# Side-chain changes in a minibinder against DAD2

The target was the outer kinetochore protein DAD2 from Fusarium.

Target sequence: MTPQDTSKTVNSLTIEIGLLKEDIEKQNARLLASKALLEEIMDIIRITTKTADLFKRQSINAESVWASFWGILKECDESIFEMDSVGSGDI

Starting minibinder: HDDEEREERARRIIERIIRRLERVIEILEEIGDENSRRLAAALRSLIKAIKKLISNGIPPKSILEFIAAYFRSLLEDGDSEEAERVARRIFSQ

Computed backbone of the complex, before any changes:
């Protein structure tokens, strides 16, 4: 291996190290953004669950709202089941 | 391969669910009492979170699992543990 070959190899590795450092920085930014999004979702879940419980206990006129929520759950479950299995399930 | 077709179908289902939630929000705002307005605001935040999950490339199946866990917790127990567990799973993978 000549001195010129070693120098070319060092330059190539230096460029690759720089690209890897940039990728690590991008991945760290994504991780931080993902943690912030998860925390936001957790807050939404907790607040909404409490609020819906109060609404359920206090509003008889809410039947169409609850029917819509049941319909959404059923649609999600059916779609997930179809993606996981050979066909639509009953129940 | 059928995986891409299934994901497109799931994405269309998620968009339909968002539209259903927007209609529920309208109903809640017509009722107009304090608890109805609070629930409407919370559902707006949920819609925003779902849209962020989509834009962050979360697989549509995982988003549907979260929505299902969210509404199951809300409808059956009022307990947020299952929805929280599913949310953590999404971001641990």
């Amino acid at each position: 291996m000549t001195p010129q070959d070693t120098s070319k190899t060092v330059n190539s590795l230096t460029i690759e190290i720089g690209l890897l450092k940039e990728d690590i920085e991008k991945q760290n930014a994504r991780l931080l953004a993902s943690k912030a999004l998860l925390e936001e979702i957790m807050d939404i879940i907790r607040i909404t669950t409490k609020t819906a419980d109060l609404f359920k206990r206090q509003s008889i006129n809410a039947e169409s709202v609850w029917a819509s929520f049941w319909g959404i759950l059923k649609e999600c479950d059916e779609s997930i089941f179809e993606m996981d299995s050979v066909g639509s399930g009953d129940i | 391969h059928d995986d891409e077709e299934r994901e497109e179908r799931a994405r269309r289902i998620i968009e339909r669910i968002i539209r259903r939630l927007e209609r529920v929000i309208e109903i809640l705002e017509e009722i107009g009492d304090e608890n109805s307005r609070r629930l409407a605001a919370a559902l707006r935040s949920l819609i925003k979170a779902i849209k962020k999950l989509i834009s962050n490339g979360i697989p549509p199946k995982s988003i549907l699992e979260f929505i299902a866990a969210y509404f199951r917790s809300l409808l059956e127990d009022g307990d947020s543990e299952e929805a929280e567990r599913v949310a953590r799973r999404i971001f641990s993978q």

All structures and binding outcomes here were predicted by computation, and none was measured.

## The hydrophobic face and its charged borders

Within the binder, changing Leu74 to Ile and Phe91 to Leu did not appreciably alter predicted affinity. On helix 3, Ile74 still lay against target Ala52, Trp66 and Phe69 and added Thr48. On helix 4, Leu91 kept target Leu37 and Leu38 but lost Ser34 and Ile41, so a smaller hydrophobic residue seemed sufficient. As with any tie or loss, the changes were dropped, leaving the starting design as the running best.

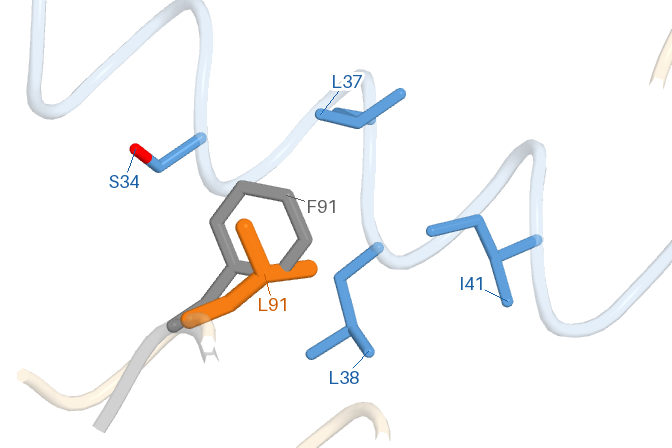
Binder Phe91 to Leu beside target Ser34, Leu37, Leu38 and Ile41, with the old side chain gray, the new one orange and target residues blue. Each close-up shows one of several predicted models, with close polar atoms joined by dashes; some don't hold up in repeat predictions, and the text doesn't count them.

The mutant combining Leu53 to Ala with Phe71 to His was predicted to be strongly affinity-lowering. Binder Leu53 had rested on target Ile41, and Phe71 on target Phe69 and Ile72. The mutant could not be placed reliably, but shortening one hydrophobic side chain and making another polar plausibly weakened both patches.

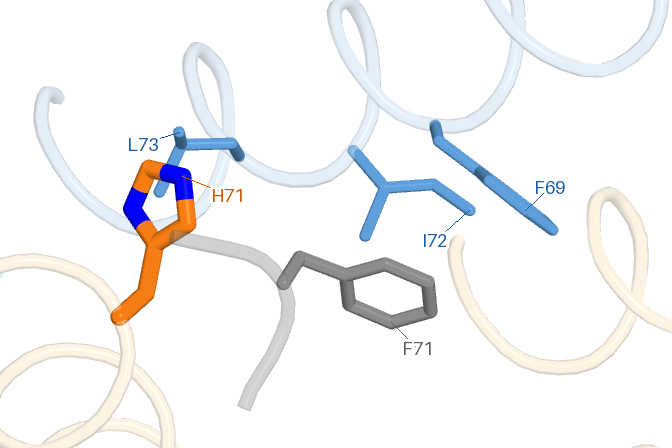
Binder Phe71 to His, overlaid on the earlier pose, beside target Phe69, Ile72 and Leu73.

Ile13 to Lys and Arg16 to Lys, in binder helix 1, were expected to leave affinity intact. Both lysines touched target Glu75, as their predecessors had, and Lys16 retained the salt bridge. Either positive side chain apparently suited this carboxylate.

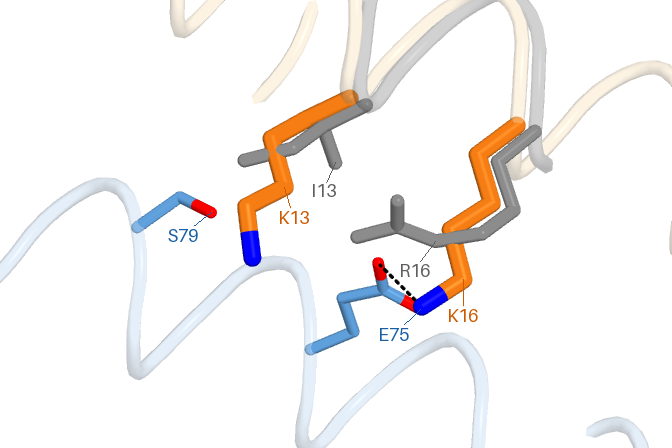
Binder Ile13 to Lys and Arg16 to Lys near target Glu75 and Ser79.

With Arg20 to Leu and Phe91 to Trp in place, modelled binding was weaker than for the running best. Leu20 kept target Ile72 but gave up Gly71 and the salt bridge to Glu75, while the bulkier Trp91 lost target Leu37 and Ile41. The missing charge, the poorer fit or both could have been responsible.

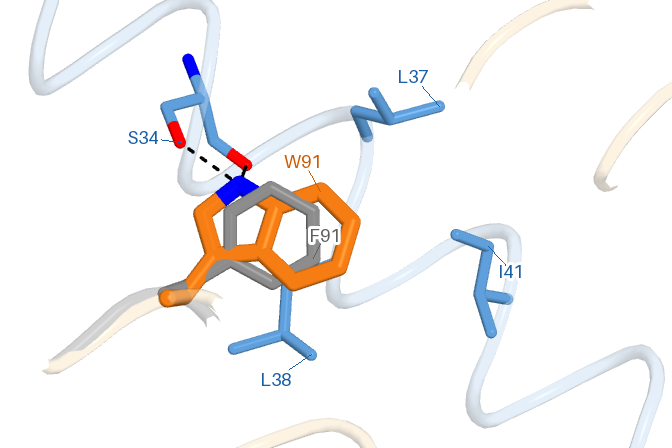
Binder Phe91 to Trp beside target Ser34, Leu37, Leu38 and Ile41.

After Phe71 to Ile and Ala83 to Ser, recognition of the target was predicted to continue essentially unaltered. Ile71 held target Phe69 without reaching Ile72, and Ser83 stayed against target Ile45. An aromatic ring thus appeared dispensable at binder position 71.

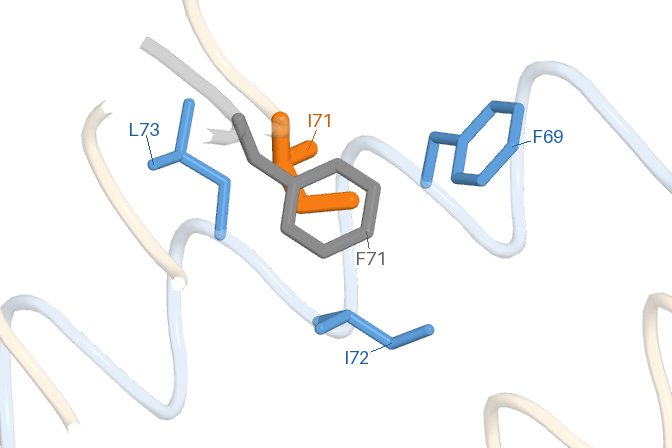
Binder Phe71 to Ile beside target Phe69, Ile72 and Leu73.

Changing binder Arg6 to Glu and Glu84 to Arg greatly decreased predicted affinity. Arg6 had only grazed target Met83, whereas Glu84, on helix 4, had contacted target Met42 and formed a salt bridge with Arg46. Repulsion between the new arginine and target Arg46 was a likely cause, although no dependable arrangement emerged and the changes were not separated.

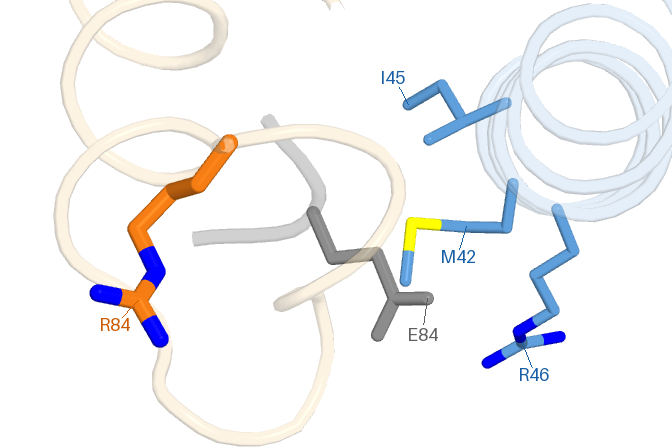
Binder Glu84 to Arg, overlaid on the earlier pose, near target Met42, Ile45 and Arg46.

The mutant carrying Phe71 to Met and Ser80 to Thr was computed to be affinity-preserving. The flexible Met71 covered target Phe69 and Ile72 and extended to Leu73, while Thr80 added target Ile45 to its contact with Thr49. This broader packing brought no evident benefit.

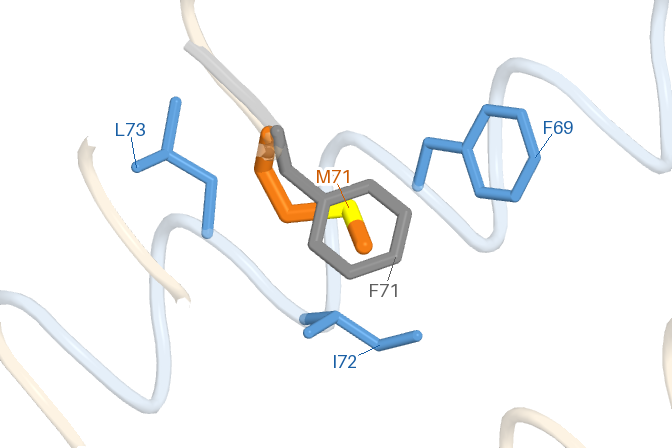
Binder Phe71 to Met beside target Phe69, Ile72 and Leu73.

Ile17 to Tyr and Phe91 to Glu in the binder were expected to lower affinity sharply. Tyr17 exchanged target Ile72 for hydrogen bonds to Ser79 and the backbone of Glu75 and Cys76, and binder Arg16 lost its salt bridge. Glu91 retained only target Leu38, suggesting that a charge was poorly accommodated on this largely hydrophobic patch.

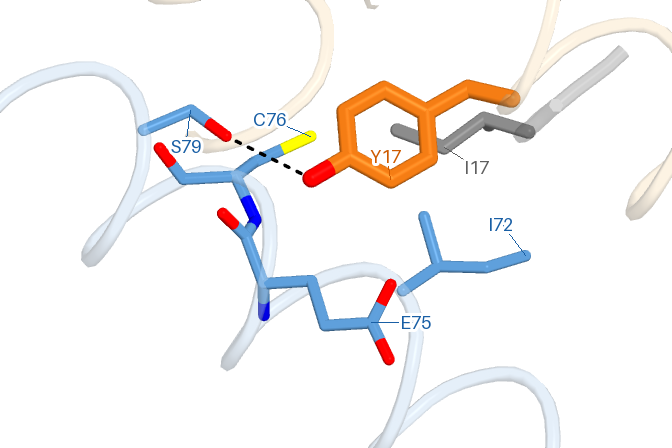
Binder Ile17 to Tyr near target Ile72, Glu75, Cys76 and Ser79.

With Ile17 to Tyr and Leu75 to Val in place, the target was predicted to be engaged about as well as by the running best. Val75, on helix 3, lost target Leu73 but kept Trp66, Phe69 and Trp70. Tyr17 behaved as before, again at the cost of the binder's Arg16 salt bridge, which pointed to Glu91 as the main liability in the preceding mutant.

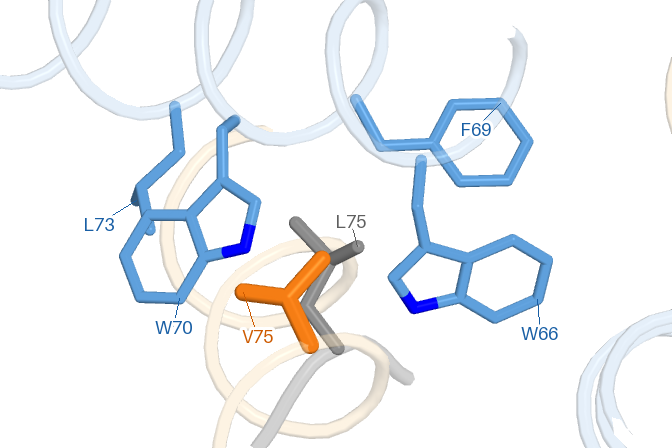
Binder Leu75 to Val beside target Trp66, Phe69, Trp70 and Leu73.

## The helix 2 edge and the neighbouring core

Once Ala10 to Gly and Ser45 to Arg were made, predicted recognition of the target improved. On helix 2, Arg45 preserved the serine's contact with target Ile44 and formed salt bridges to Glu40 and Asp43, although binder Lys52 lost its own bridge to Glu40. Gly10 largely withdrew from target Met83. A long cationic side chain reaching an acidic patch seemed the likelier explanation, though neither change was tested alone. Both were carried forward in the new running best.

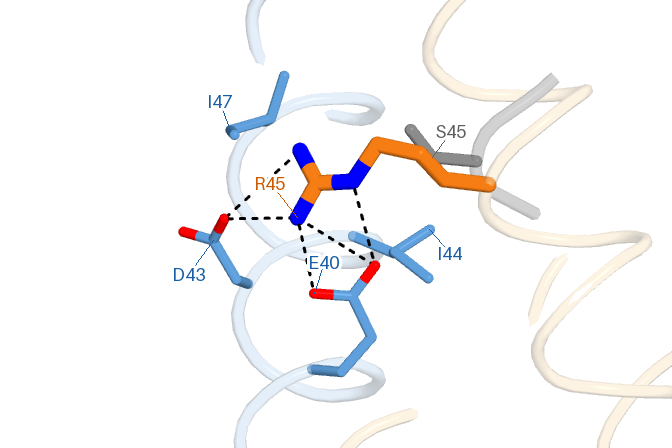
Binder Ser45 to Arg near target Glu40, Asp43, Ile44 and Ile47.

Within this binder, Asn56 to Leu and Phe71 to Met made little difference to computed affinity. Leu56, like the asparagine, scarcely reached target Leu37, leaving little surface to bury. Met71 again added target Leu73 to Phe69 and Ile72 without apparent advantage.

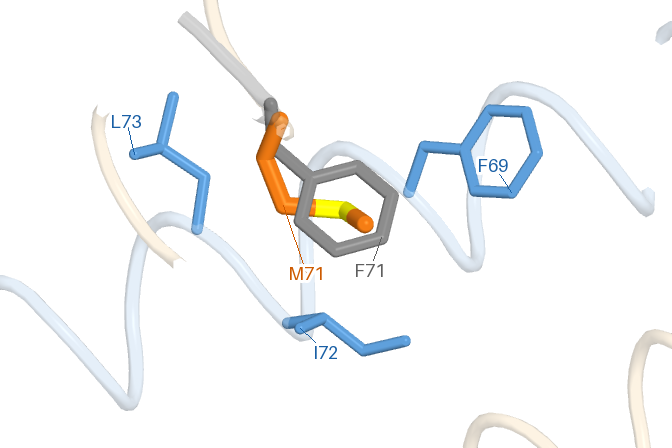
Binder Phe71 to Met with target Phe69, Ile72 and Leu73.

The mutant with Asn35 to Leu and Phe91 to Val was predicted to be affinity-preserving. On helix 2, Leu35 stayed against target Leu54 and Phe55 and replaced the hydrogen bond to Gln58 with simple packing. Val91 lost target Ile41 but kept Ser34, Leu37 and Leu38, consistent with the earlier tolerance of leucine.

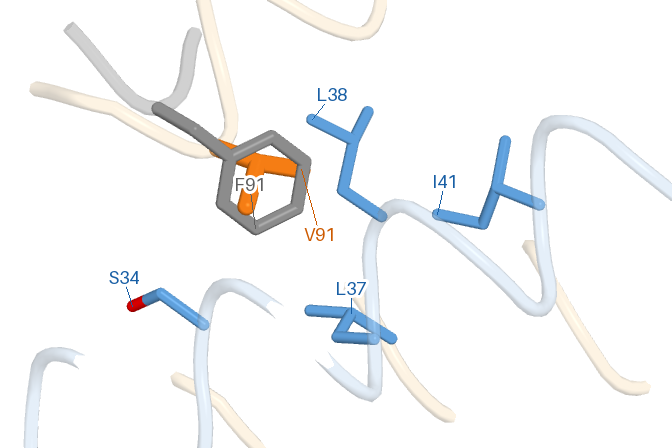
Binder Phe91 to Val beside target Ser34, Leu37, Leu38 and Ile41.

Val24 to Ile and Ile27 to Met, in binder helix 1, were expected to leave affinity much as it was. Ile24 reached target Ser68 and Ile72 as well as Phe69, and Met27 settled on target Val65, which the isoleucine had only brushed. The contacts did not explain why no gain followed.

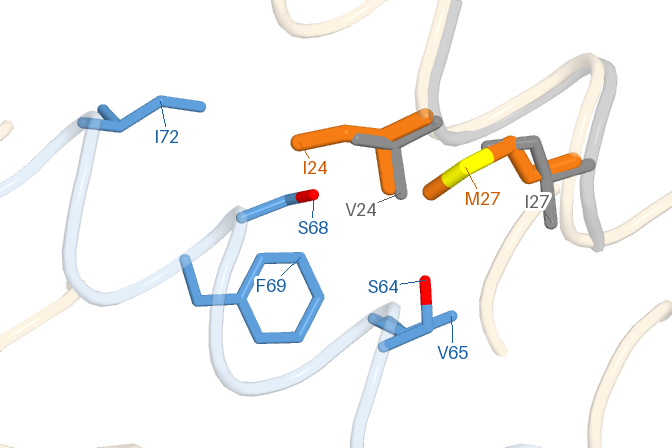
Binder Val24 to Ile and Ile27 to Met near target Val65, Ser68, Phe69 and Ile72.

With Ile13 to Val and Leu74 to Met in place, modelled engagement roughly matched that of the running best. Val13 maintained contact with target Ser79, while Met74 kept target Phe69 and traded Thr48 for Ala52. Both positions remained hydrophobic, which probably accounted for the tolerance.

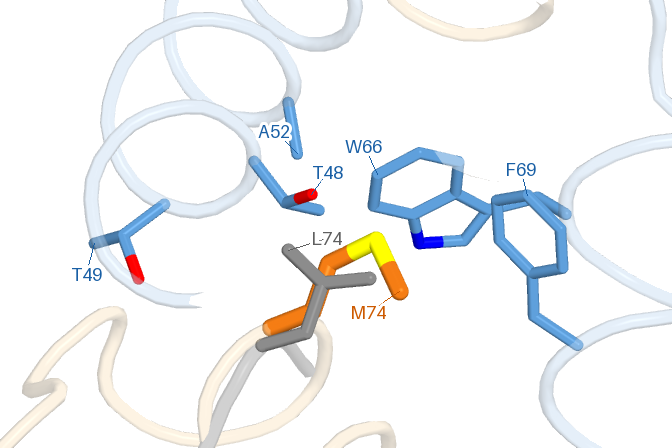
Binder Leu74 to Met near target Thr48, Ala52, Trp66 and Phe69.

## The surfaces around target Phe55 and Asp77

After Ser36 to Ala and Ala68 to Arg, recognition of the target was predicted to improve. Ala68, on helix 3, had hardly reached the target, whereas Arg68 lay along its Leu73 and Ile80 and formed a salt bridge with Asp77. Ala36 offered target Phe55 a less polar neighbour, while binder Ile31 gained contact with that ring and binder Asp33 hydrogen-bonded to target Ser59. Either site could have contributed, and both changes entered the running best.

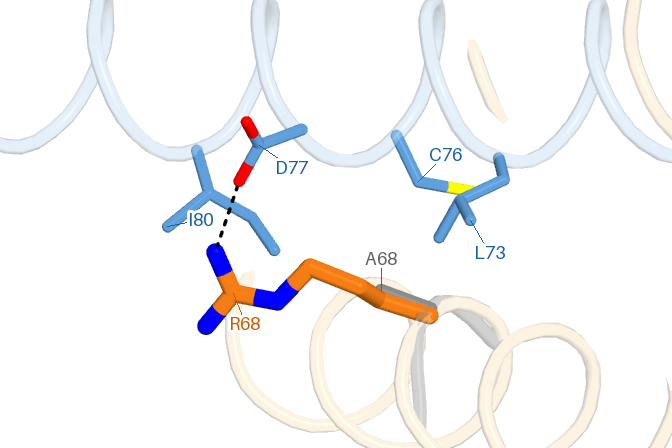
Binder Ala68 to Arg near target Leu73, Cys76, Asp77 and Ile80.

Changing binder Arg20 to Lys and Arg38 to Glu did not noticeably alter predicted affinity. Lys20 lost target Gly71, including a backbone hydrogen bond, but kept Ile72 and, unlike the earlier leucine, the salt bridge to Glu75. Binder position 38 remained at the fringe near target Thr51, where a reversed charge presumably mattered little.

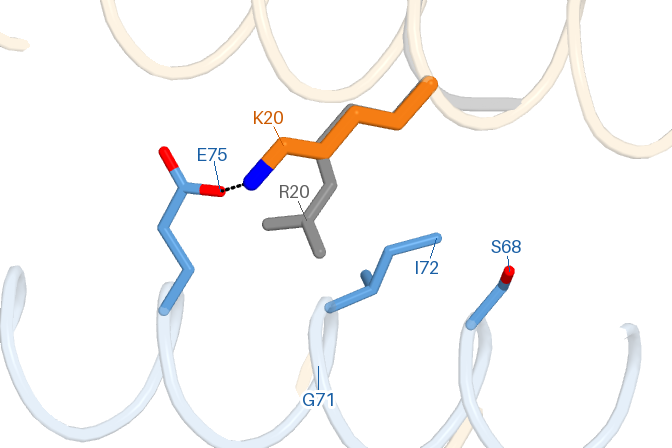
Binder Arg20 to Lys near target Ser68, Gly71, Ile72 and Glu75.

The mutant pairing Leu28 to Tyr with Asn35 to Leu was computed to be affinity-lowering. Tyr28 added target Phe69 to Phe55 and Val65, but binder Leu39 lost Phe69, and the hydrogen bonds to target Gln58 and Ser59 disappeared. Since Leu35 had been tolerated in an earlier background, crowding by the tyrosine was the more plausible cause.

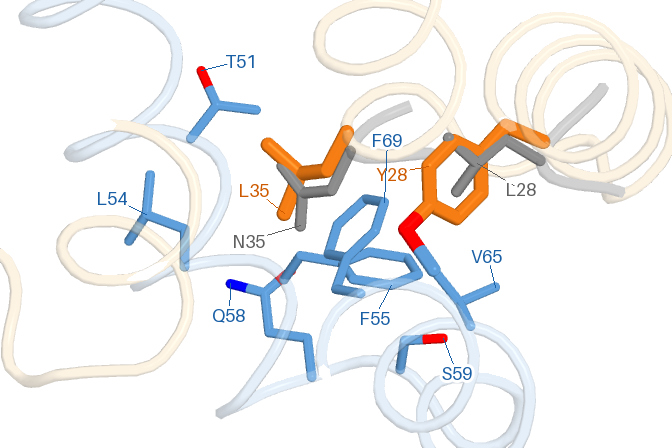
Binder Asn35 to Leu and Leu28 to Tyr near target Leu54, Phe55, Gln58, Val65 and Phe69.

## The two ends of the target's binding segment

Arg6 to Met and Leu64 to Gln in the binder were expected to lower affinity. Met6 made fuller contact with target Met83, and Gln64, on helix 3, still touched target Ile80. No lost contact explained the decline, although a polar amide may have been a poorer partner for that isoleucine.

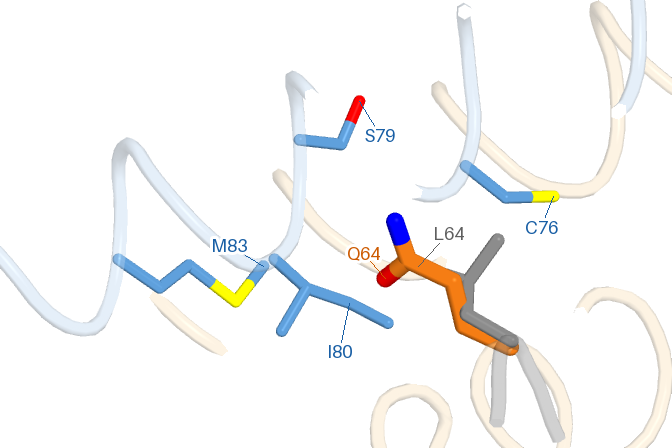
Binder Leu64 to Gln near target Cys76, Ser79, Ile80 and Met83.

With Ala36 to Ser and Phe91 to Trp in place, predicted engagement fell far below that of the running best. Ser36 almost lost target Phe55, and binder Asp33 no longer bonded to target Ser59. Trp91 kept the phenylalanine's partners and added hydrogen bonding to target Ser34. The contacts thus implicated the serine, but both mutants containing Trp91 had fared poorly, so its bulk could not be excluded.

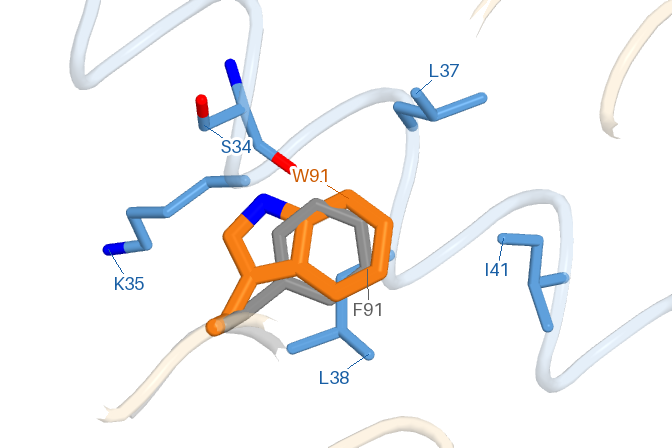
Binder Phe91 to Trp near target Ser34, Lys35, Leu37, Leu38 and Ile41.

## The interface as a whole

The best design carried Ala10 to Gly, Ser36 to Ala, Ser45 to Arg and Ala68 to Arg. Its interface was confidently modelled, and it was predicted to bind far better than the start.

Final sequence: HDDEEREERGRRIIERIIRRLERVIEILEEIGDENARRLAAALRRLIKAIKKLISNGIPPKSILEFIRAYFRSLLEDGDSEEAERVARRIFSQ

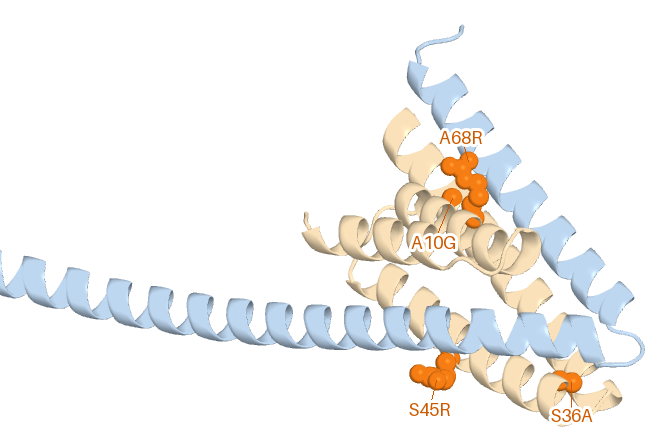
The final complex, with the target pale blue, the binder pale orange and side chains that differ from the start as orange spheres.

The predictions favored a hydrophobic core, with binder positions 71, 74 and 75 gathered around target Phe69 and position 91 against target Leu37 and Leu38. Several nonpolar side chains served there, including Phe, Ile or Met at 71 and Phe, Leu or Val at 91, and extra core packing brought no gain. Around the core, they favored complementary charge: binder Arg45 facing target Glu40 and Asp43, Arg68 facing Asp77, Arg or Lys at 16 and 20 facing Glu75, and Glu84 facing Arg46. Binder Ala36 appeared preferable to serine beside target Phe55.

Because the changes came in pairs, individual liabilities could only be inferred. The predictions argued against Glu or Trp at binder position 91, Arg at 84, Leu at 20, Tyr at 28 and Gln at 64, and against combining Ala53 with His71. Overall, they favored keeping the core nonpolar and uncrowded while extending long, positive side chains toward the acidic residues along its edges.